The starting design was a helical minibinder of 94 residues, modelled with its first and fourth helices resting against a largely hydrophobic surface of its target, an HTH arsR-type domain-containing protein from Chloroflexota.

Target sequence: MRDFVKLFKALSDETRIRILKVLLERECCVCEVMQALTISQSRASRNLGILEDAGLIKSKRDGLWIVYSIDEQRMKSYTAPLIELLRSSLVNDEMLLQDRERLSHAVRICSKAMPK

Starting binder: NEEQREFLEALLAFLREIRSFFAAEDDEGAEDVAEALDDLIAAIERVRSEGADEDDPEEAKDKLARVFSDFIKGSDLKLLNTLYQILDSLLKRQ

Predicted complex (target, then binder):
């Protein structure tokens, strides 16, 4: 029950849905999420943390970057249907199409504020 | 409309797995959640079957939005309110 409540709360936010839709395209660092959604670093980091705590995404170190991806290996019976629901929803949504377009041009940015 | 069919199939698959999860729980209130999900699933299946010959994708969205609205009116559980917010945002119009 508690893990399921955490999952639903993580999904009940427009910004977090946008992040998940972006991560369905490819793995991203915080700066790429910032560029795709046009949001601040603090908003991107906070929302990525909420999604990771809910088990929806995972992080790994890739050189100087922390990279986030959909956590498909942490399978519960509802995870695969949830991913498919996200893929099939909001397909023609103008905001998400703009997010995807900006993601195609997003680059990793080396910053002293980023983790080493 | 193929996009709407895929969305409804994915939605039903997700809700059935949630329903199965709560049917297996022995928490108090889990059976009430499973029953509410059964009602929601049945209502969505009805929208799918009625919309098979529908030419207007906006009408199908309106029917589904009404199903979600009716679902939340019949529920006092905080978990189901959160689920409603998720479903409403995924049905969002542009």
């Amino acid at each position: 029950m508690r893990d399921f409540v955490k999952l639903f709360k993580a999904l009940s936010d427009e910004t977090r849905i946008r992040i998940l839709k972006v991560l369905l395209e490819r793995e991203c660092c915080v700066c790429e999420v910032m560029q795709a959604l046009t949001i601040s670093q603090s908003r991107a980091s906070r929302n990525l943390g909420i999604l990771e705590d809910a088990g929806l995404i995972k992080s790994k170190r890739d050189g100087l970057w922390i990279v986030y991806s959909i956590d498909e290996q942490r399978m519960k019976s509802y995870t695969a249907p949830l991913i498919e629901l996200l893929r099939s929803s909001l397909v023609n949504d103008e905001m998400l199409l703009q997010d995807r377009e900006r993601l195609s041009h997003a680059v990793r940015i080396c910053s002293k504020a980023m983790p080493k | 409309n193929e996009e709407q069919r895929e969305f409804l199939e994915a939605l039903l698959a997700f809700l059935r797995e949630i329903r199965s999860f709560f049917a297996a729980e022995d928490d108090e209130g889990a059976e009430d959640v499973a029953e509410a999900l059964d009602d929601l699933i049945a209502a969505i299946e009805r929208v799918r079957s009625e919309g098979a010959d529908e030419d207007d994708p906006e009408e199908a969205k309106d029917k589904l939005a009404r199903v979600f609205s009716d679902f939340i009116k019949g529920s006092d559980l905080k978990l189901l309110n959160t689920l409603y917010q998720i479903l409403d945002s995924l049905l969002k119009r542009q």

Along binder helix 1, F7, A10, L11 and F14 gathered around the target's L85, while I18, F21 and F22 met the target's F4. From helix 4, binder L79, T82, L83 and I86 surrounded target F8. Polar links included hydrogen bonds from binder E3 to target N92 and from binder E17 to target S77.

A script chose the mutations, making each candidate from the best design so far, called the template. Every structure and binding effect here comes from a computer model's assessment of the interface, and none was measured.

## Candidate 1: F7Y

With F7Y, predicted affinity fell. Binder F7 had rested against target L85 and S89, and the tyrosine variant could not be placed reliably on the target. The added hydroxyl may be costly to bury beside a leucine, though there were no new contacts to check that against. The starting design remained the template.

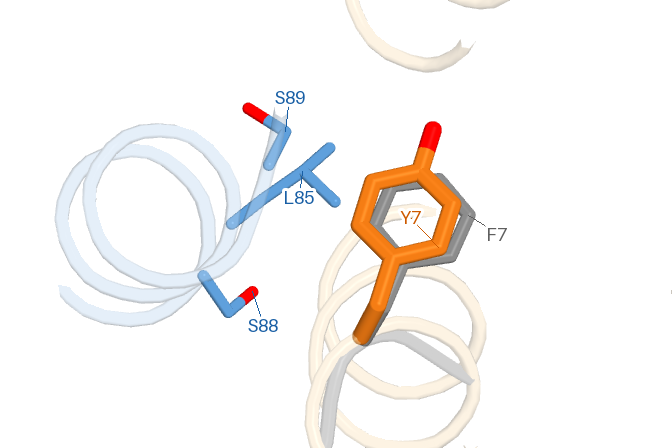
F7Y overlaid on the earlier pose, with the old side chain gray, the new one orange, and target L85, S88 and S89 blue. Only one of the repeated predictions is pictured each time, with dashes for its possible hydrogen bonds; the text counts only contacts that most of the models share.

## Candidate 2: F7S/Q94N

F7S/Q94N was a poorer predicted binder, with no dependable bound arrangement. Serine is too small to cover target L85 and S89 as the phenyl ring had. Binder Q94 had no consistent partner, which makes F7S the likelier cause, although the two were not separated.

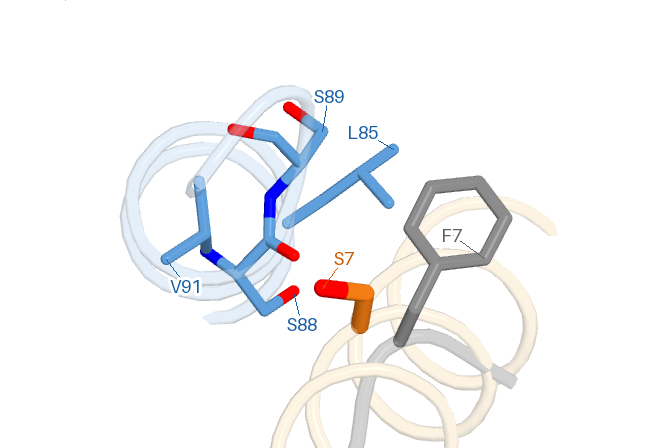
F7S superimposed on the earlier pose, beside target L85, S88, S89 and V91.

## Candidate 3: A10V

A10V lowered predicted affinity. The binder's alanine had sat against target E84 and L85, and with valine the docking became uncertain. A branched side chain may not fit where the helices approach closely, and valine is also less comfortable in a helix.

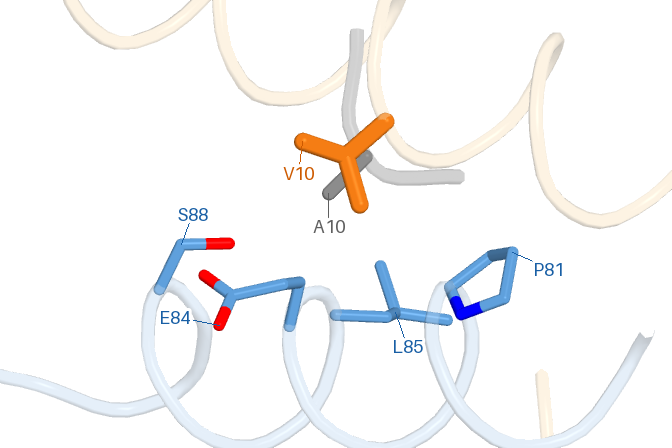
A10V with target P81, E84, L85 and S88.

## Candidate 4: I18D/E25K

The pair I18D/E25K made a poorer predicted binder. Binder I18 had touched the rings of target F4 and F8, whereas E25, in a binder loop, only grazed target M1. No convincing complex emerged. Burying a charged aspartate among aromatic rings is the more plausible problem, but E25K may have contributed.

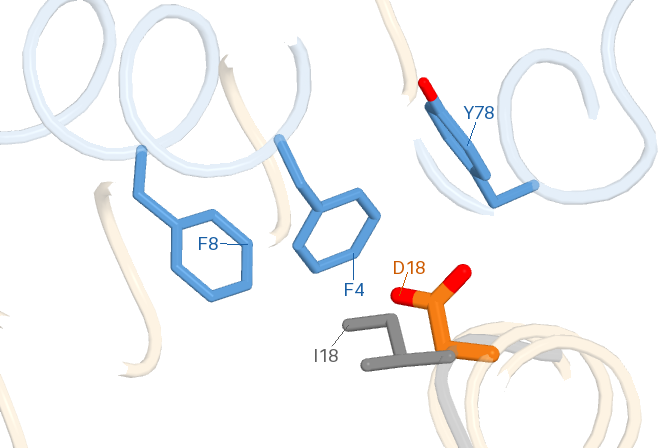
I18D laid onto the earlier pose, near target F4, F8 and Y78.

## Candidate 5: I86V

With I86V, predicted affinity rose sharply, and this candidate became the template. Valine kept the isoleucine's partners, target F8, L11 and S12, while on helix 1 binder F14 gained a contact with target Y78. Removing one carbon may have let both helices settle more snugly without giving up hydrophobic character. The contacts alone do not explain so large a gain.

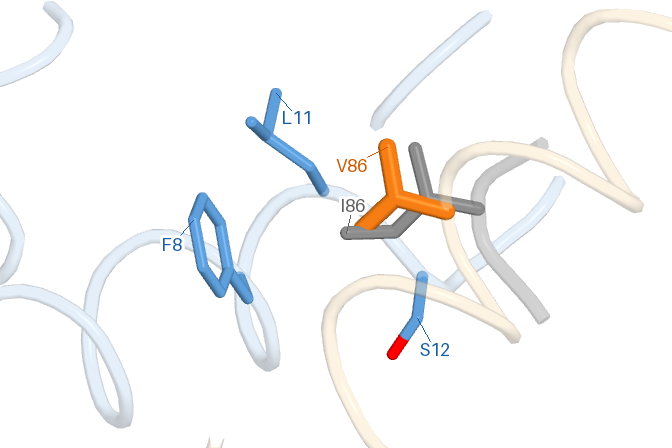
I86V among target F8, L11 and S12.

## Candidate 6: F7I/L83Y

F7I/L83Y was a much poorer predicted binder than the new template. There, binder F7 lay across target L85, S88 and S89, and binder L83 met target F8. The variant had no trustworthy placement. Isoleucine lacks the ring's broad face, and tyrosine brings bulk and a hydroxyl to a nonpolar spot, so either could be responsible.

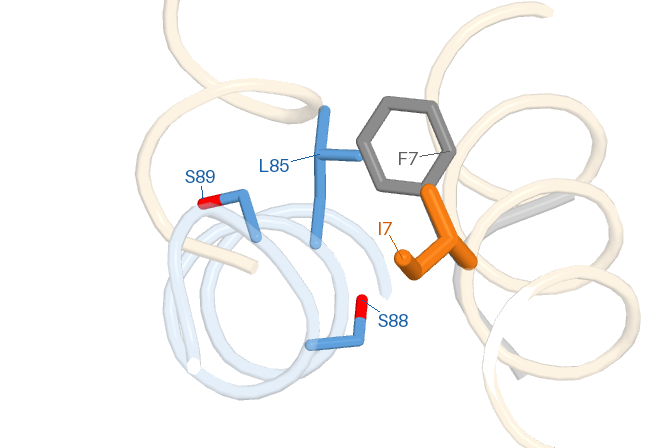
F7I overlaid on the earlier pose, with target L85, S88 and S89.

## Candidate 7: E3D/L83W

E3D/L83W sent predicted affinity steeply down and left the binding geometry unresolved. The shorter aspartate might not reach target N92, to which binder E3 had hydrogen bonded. Tryptophan might crowd target F8, where leucine had fitted. That would agree with the L83Y result, but neither aromatic was tried alone.

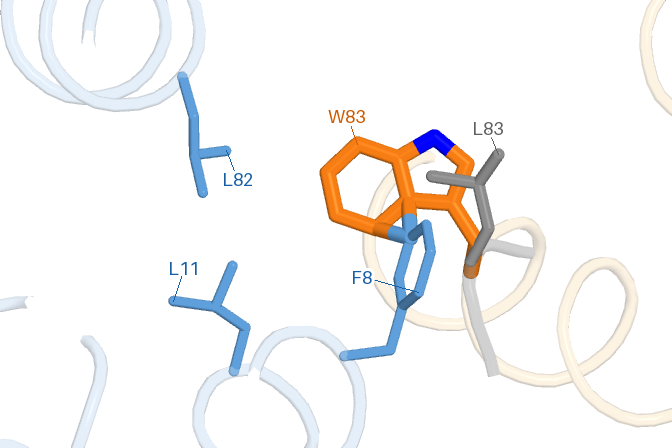
L83W beside target F8, L11 and L82.

## Candidate 8: E3V/L11F

After E3V/L11F, predicted affinity fell a long way. Valine cannot make binder E3's side-chain hydrogen bond to target N92, and phenylalanine needs more room than binder L11 had occupied against target L85. Without a reliable model of the complex, this result could not distinguish a lost polar link from crowding.

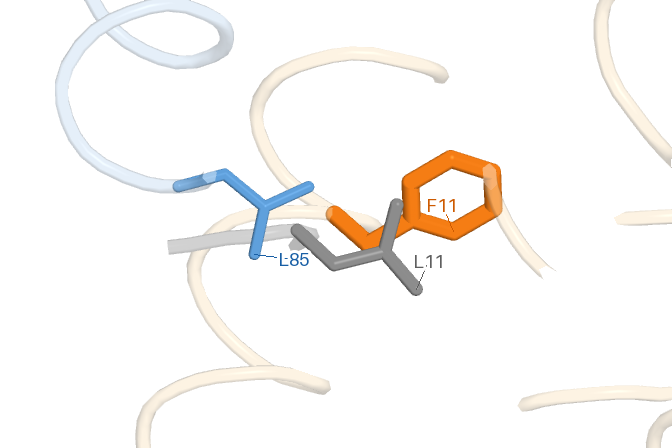
L11F next to target L85.

## Candidate 9: E3R/E17L

E3R/E17L gave a far poorer predicted binder, whose position on the target was uncertain. It replaced the glutamates that had hydrogen bonded to target N92 and S77, and binder E17 had also leaned on target Y78. Losing those interactions together, or shifting the helix's charge, could account for the drop.

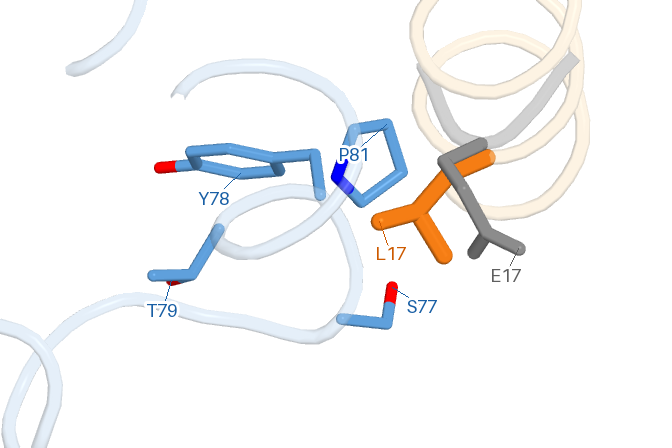
E17L superimposed on the earlier pose, near target S77, Y78, T79 and P81.

## Candidate 10: F7K

F7K cut predicted affinity heavily. A flexible, charged side chain replaced the ring covering target L85, S88 and S89, and no credible docking remained. Together with F7Y, this single mutation suggests that the site prefers a fully nonpolar side chain.

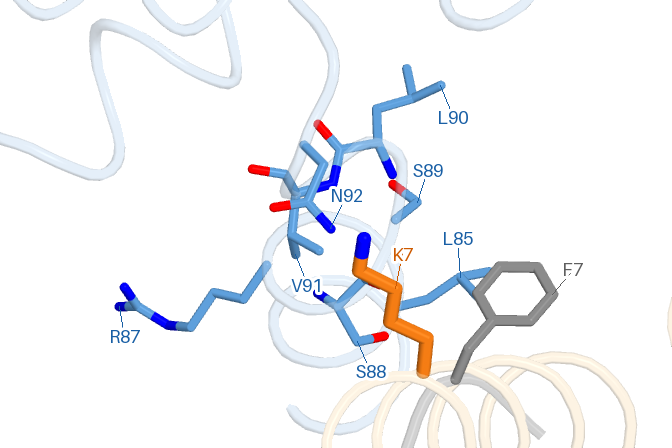
F7K laid onto the earlier pose, with target L85 and R87 through N92.

## Candidate 11: F7M/F14T

F7M/F14T was a much poorer predicted binder and could not be positioned with confidence. Binder F14 had nestled among target F8, Y78, P81, L82 and L85, bridging separate stretches of the target chain. Threonine probably cannot fill that space. Methionine kept binder position 7 hydrophobic but removed its ring, so the blame may be shared.

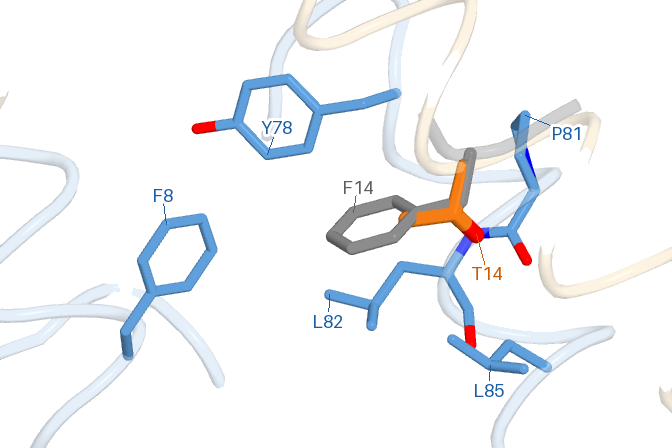
F14T overlaid on the earlier pose, among target F8, Y78, P81, L82 and L85.

## Candidate 12: E3L/A30L

With E3L/A30L, predicted affinity dropped sharply, and the bound arrangement was again doubtful. Leucine at binder position 3 gave up the group that bonded to target N92. Binder A30, on helix 2, had only brushed target M1, and a larger residue there might disturb the binder's own packing. The old contacts do not settle the cause.

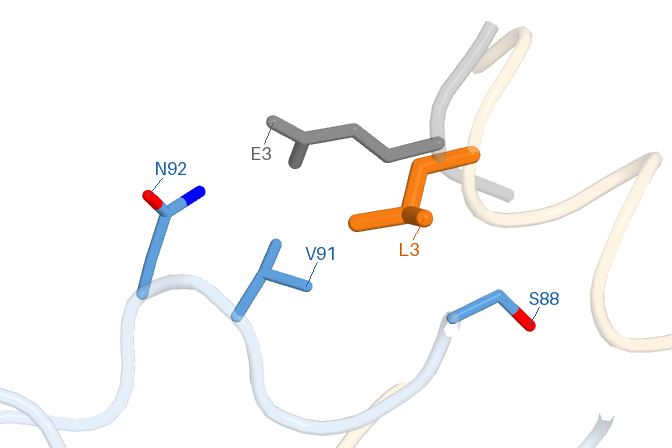
E3L near target S88, V91 and N92.

## Candidate 13: L79E

L79E raised predicted affinity and joined I86V in the template. The leucine had contacted target F4, V5 and F8, whereas glutamate lay against M1 and V5. Elsewhere, binder R93 formed a salt bridge with target D93, binder L90 met target L90, and binder E17 reached target P81 while losing its hydrogen bond to S77. Binder A10 and A13 lost touch with target E84 and P81, respectively.

Glutamate can offer its methylene groups to a hydrophobic edge while leaving its charge in water. That may explain why it was tolerated, and the scattered changes suggest that the gain came from a broader shift in seating.

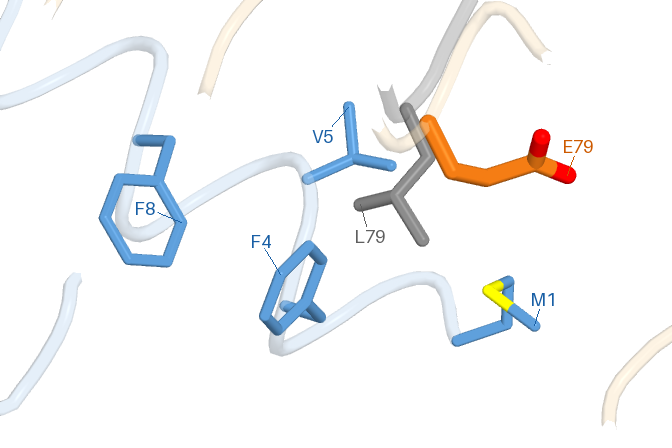
L79E with target M1, F4, V5 and F8.

## Candidate 14: E3V/T82A

E3V/T82A was a better predicted binder, and both mutations were carried forward. Valine only skimmed target N92, so the hydrogen bond there proved dispensable in this setting. Binder position 82 moved from target F8 and K9 to V5. Binder D27, E79 and L90 picked up target M1, F4 and L85, respectively, while binder V86 lost target S12.

Small, helix-friendly alanine may have eased the fit of helix 4, though neither mutation was isolated. The result also points to L11F as the likelier culprit in candidate 8, which shared E3V.

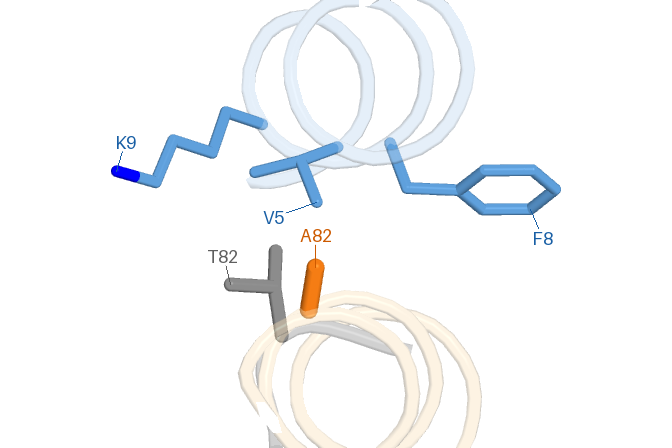
T82A beside target V5, F8 and K9.

## Candidate 15: L11W/A82V

L11W/A82V brought a large fall in predicted affinity. Tryptophan still touched target L85, but binder F7 lost its hold on that residue. Valine kept target V5 and added F8 and K9, so a longer list of neighbours did not mean a better fit. The tryptophan may have displaced F7, or valine, branched like the earlier threonine, may have propped helix 4 away.

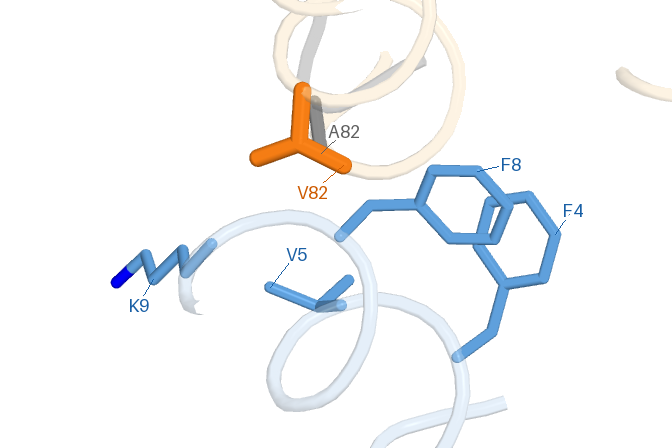
A82V with target F4, V5, F8 and K9.

## Candidate 16: F22V

F22V produced a far poorer predicted binder. The ring had spanned target M1 and F4, and valine reached only F4. Helix 1 regained contacts with target E84 and Y78 and the hydrogen bond to S77, but binder A82 and L90 parted from target V5 and S89. Those gains apparently could not replace a large side chain covering the start of the target.

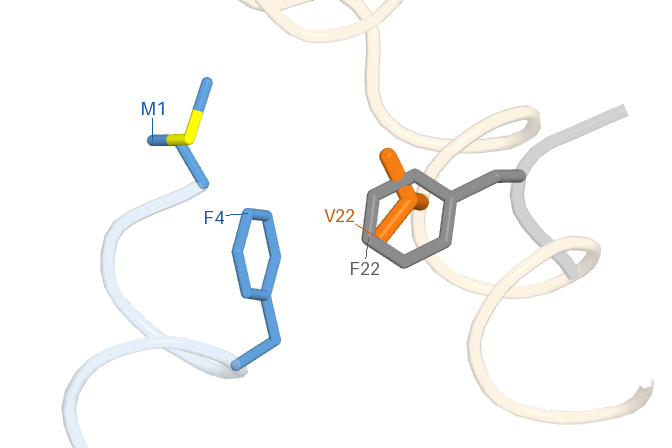
F22V next to target M1 and F4.

## Candidate 17: S89I

S89I left predicted affinity essentially unchanged, and the template was kept. Binder S89 had no lasting contact, while isoleucine reached target S12, D13 and I17. Binder V86 and L90 also gained target S12 and I17, respectively. Why the extra contact brought no benefit is unclear, though covering polar groups may have offset it.

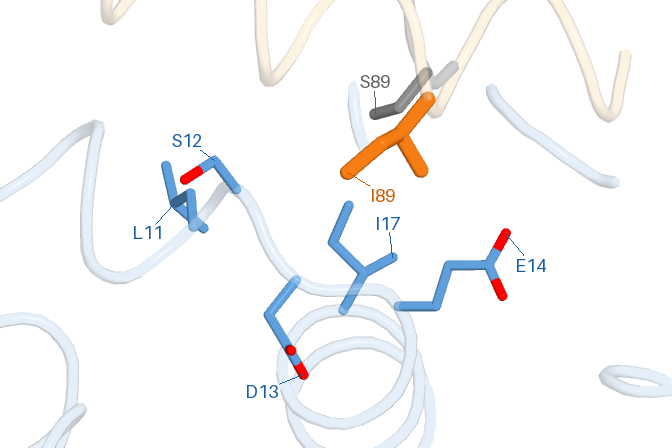
S89I near target L11, S12, D13, E14 and I17.

## What the target wants

The best design was candidate 14, carrying E3V/L79E/T82A/I86V. It was a far better predicted binder than the start, with a confidently modelled interface.

Final binder: NEVQREFLEALLAFLREIRSFFAAEDDEGAEDVAEALDDLIAAIERVRSEGADEDDPEEAKDKLARVFSDFIKGSDLKELNALYQVLDSLLKRQ

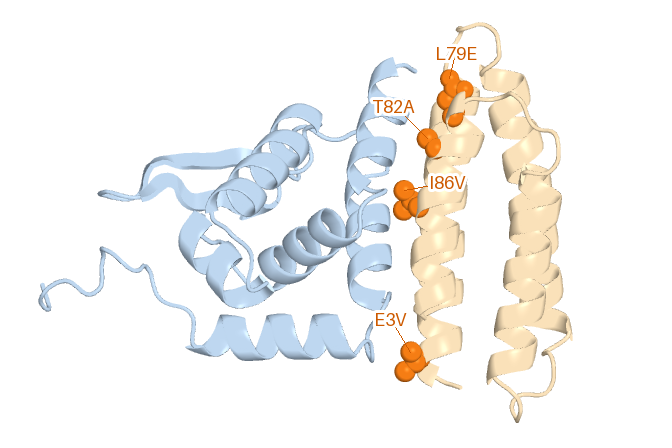
The whole final complex, with the target pale blue, the binder pale orange and the side chains that differ from the start as orange spheres.

The predictions favor a hydrophobic face spanning target F4, F8 and L85. On binder helix 1, that means phenylalanine at position 7 against target L85 and S89, and at position 22 against target M1 and F4, both supported by single mutations. Binder F14, L11, I18 and L83 also appear worth keeping, although they were changed only in pairs. Binder E17 and F21 cover the edge around target Y78.

Between the large residues, the predictions favor modest side chains: alanine at binder position 10, valine at 86 and, less certainly, alanine at 82. Charge suits the rim, where binder E79 lies by the start of the target and binder R93 pairs with target E14 and D93. Binder position 3 need not form a hydrogen bond.

The changes to avoid, on these predictions, are polar groups in the hydrophobic centre, smaller replacements for the phenylalanines at binder positions 7, 14 and 22, and probably bulky aromatics in place of the leucines at 11 and 83.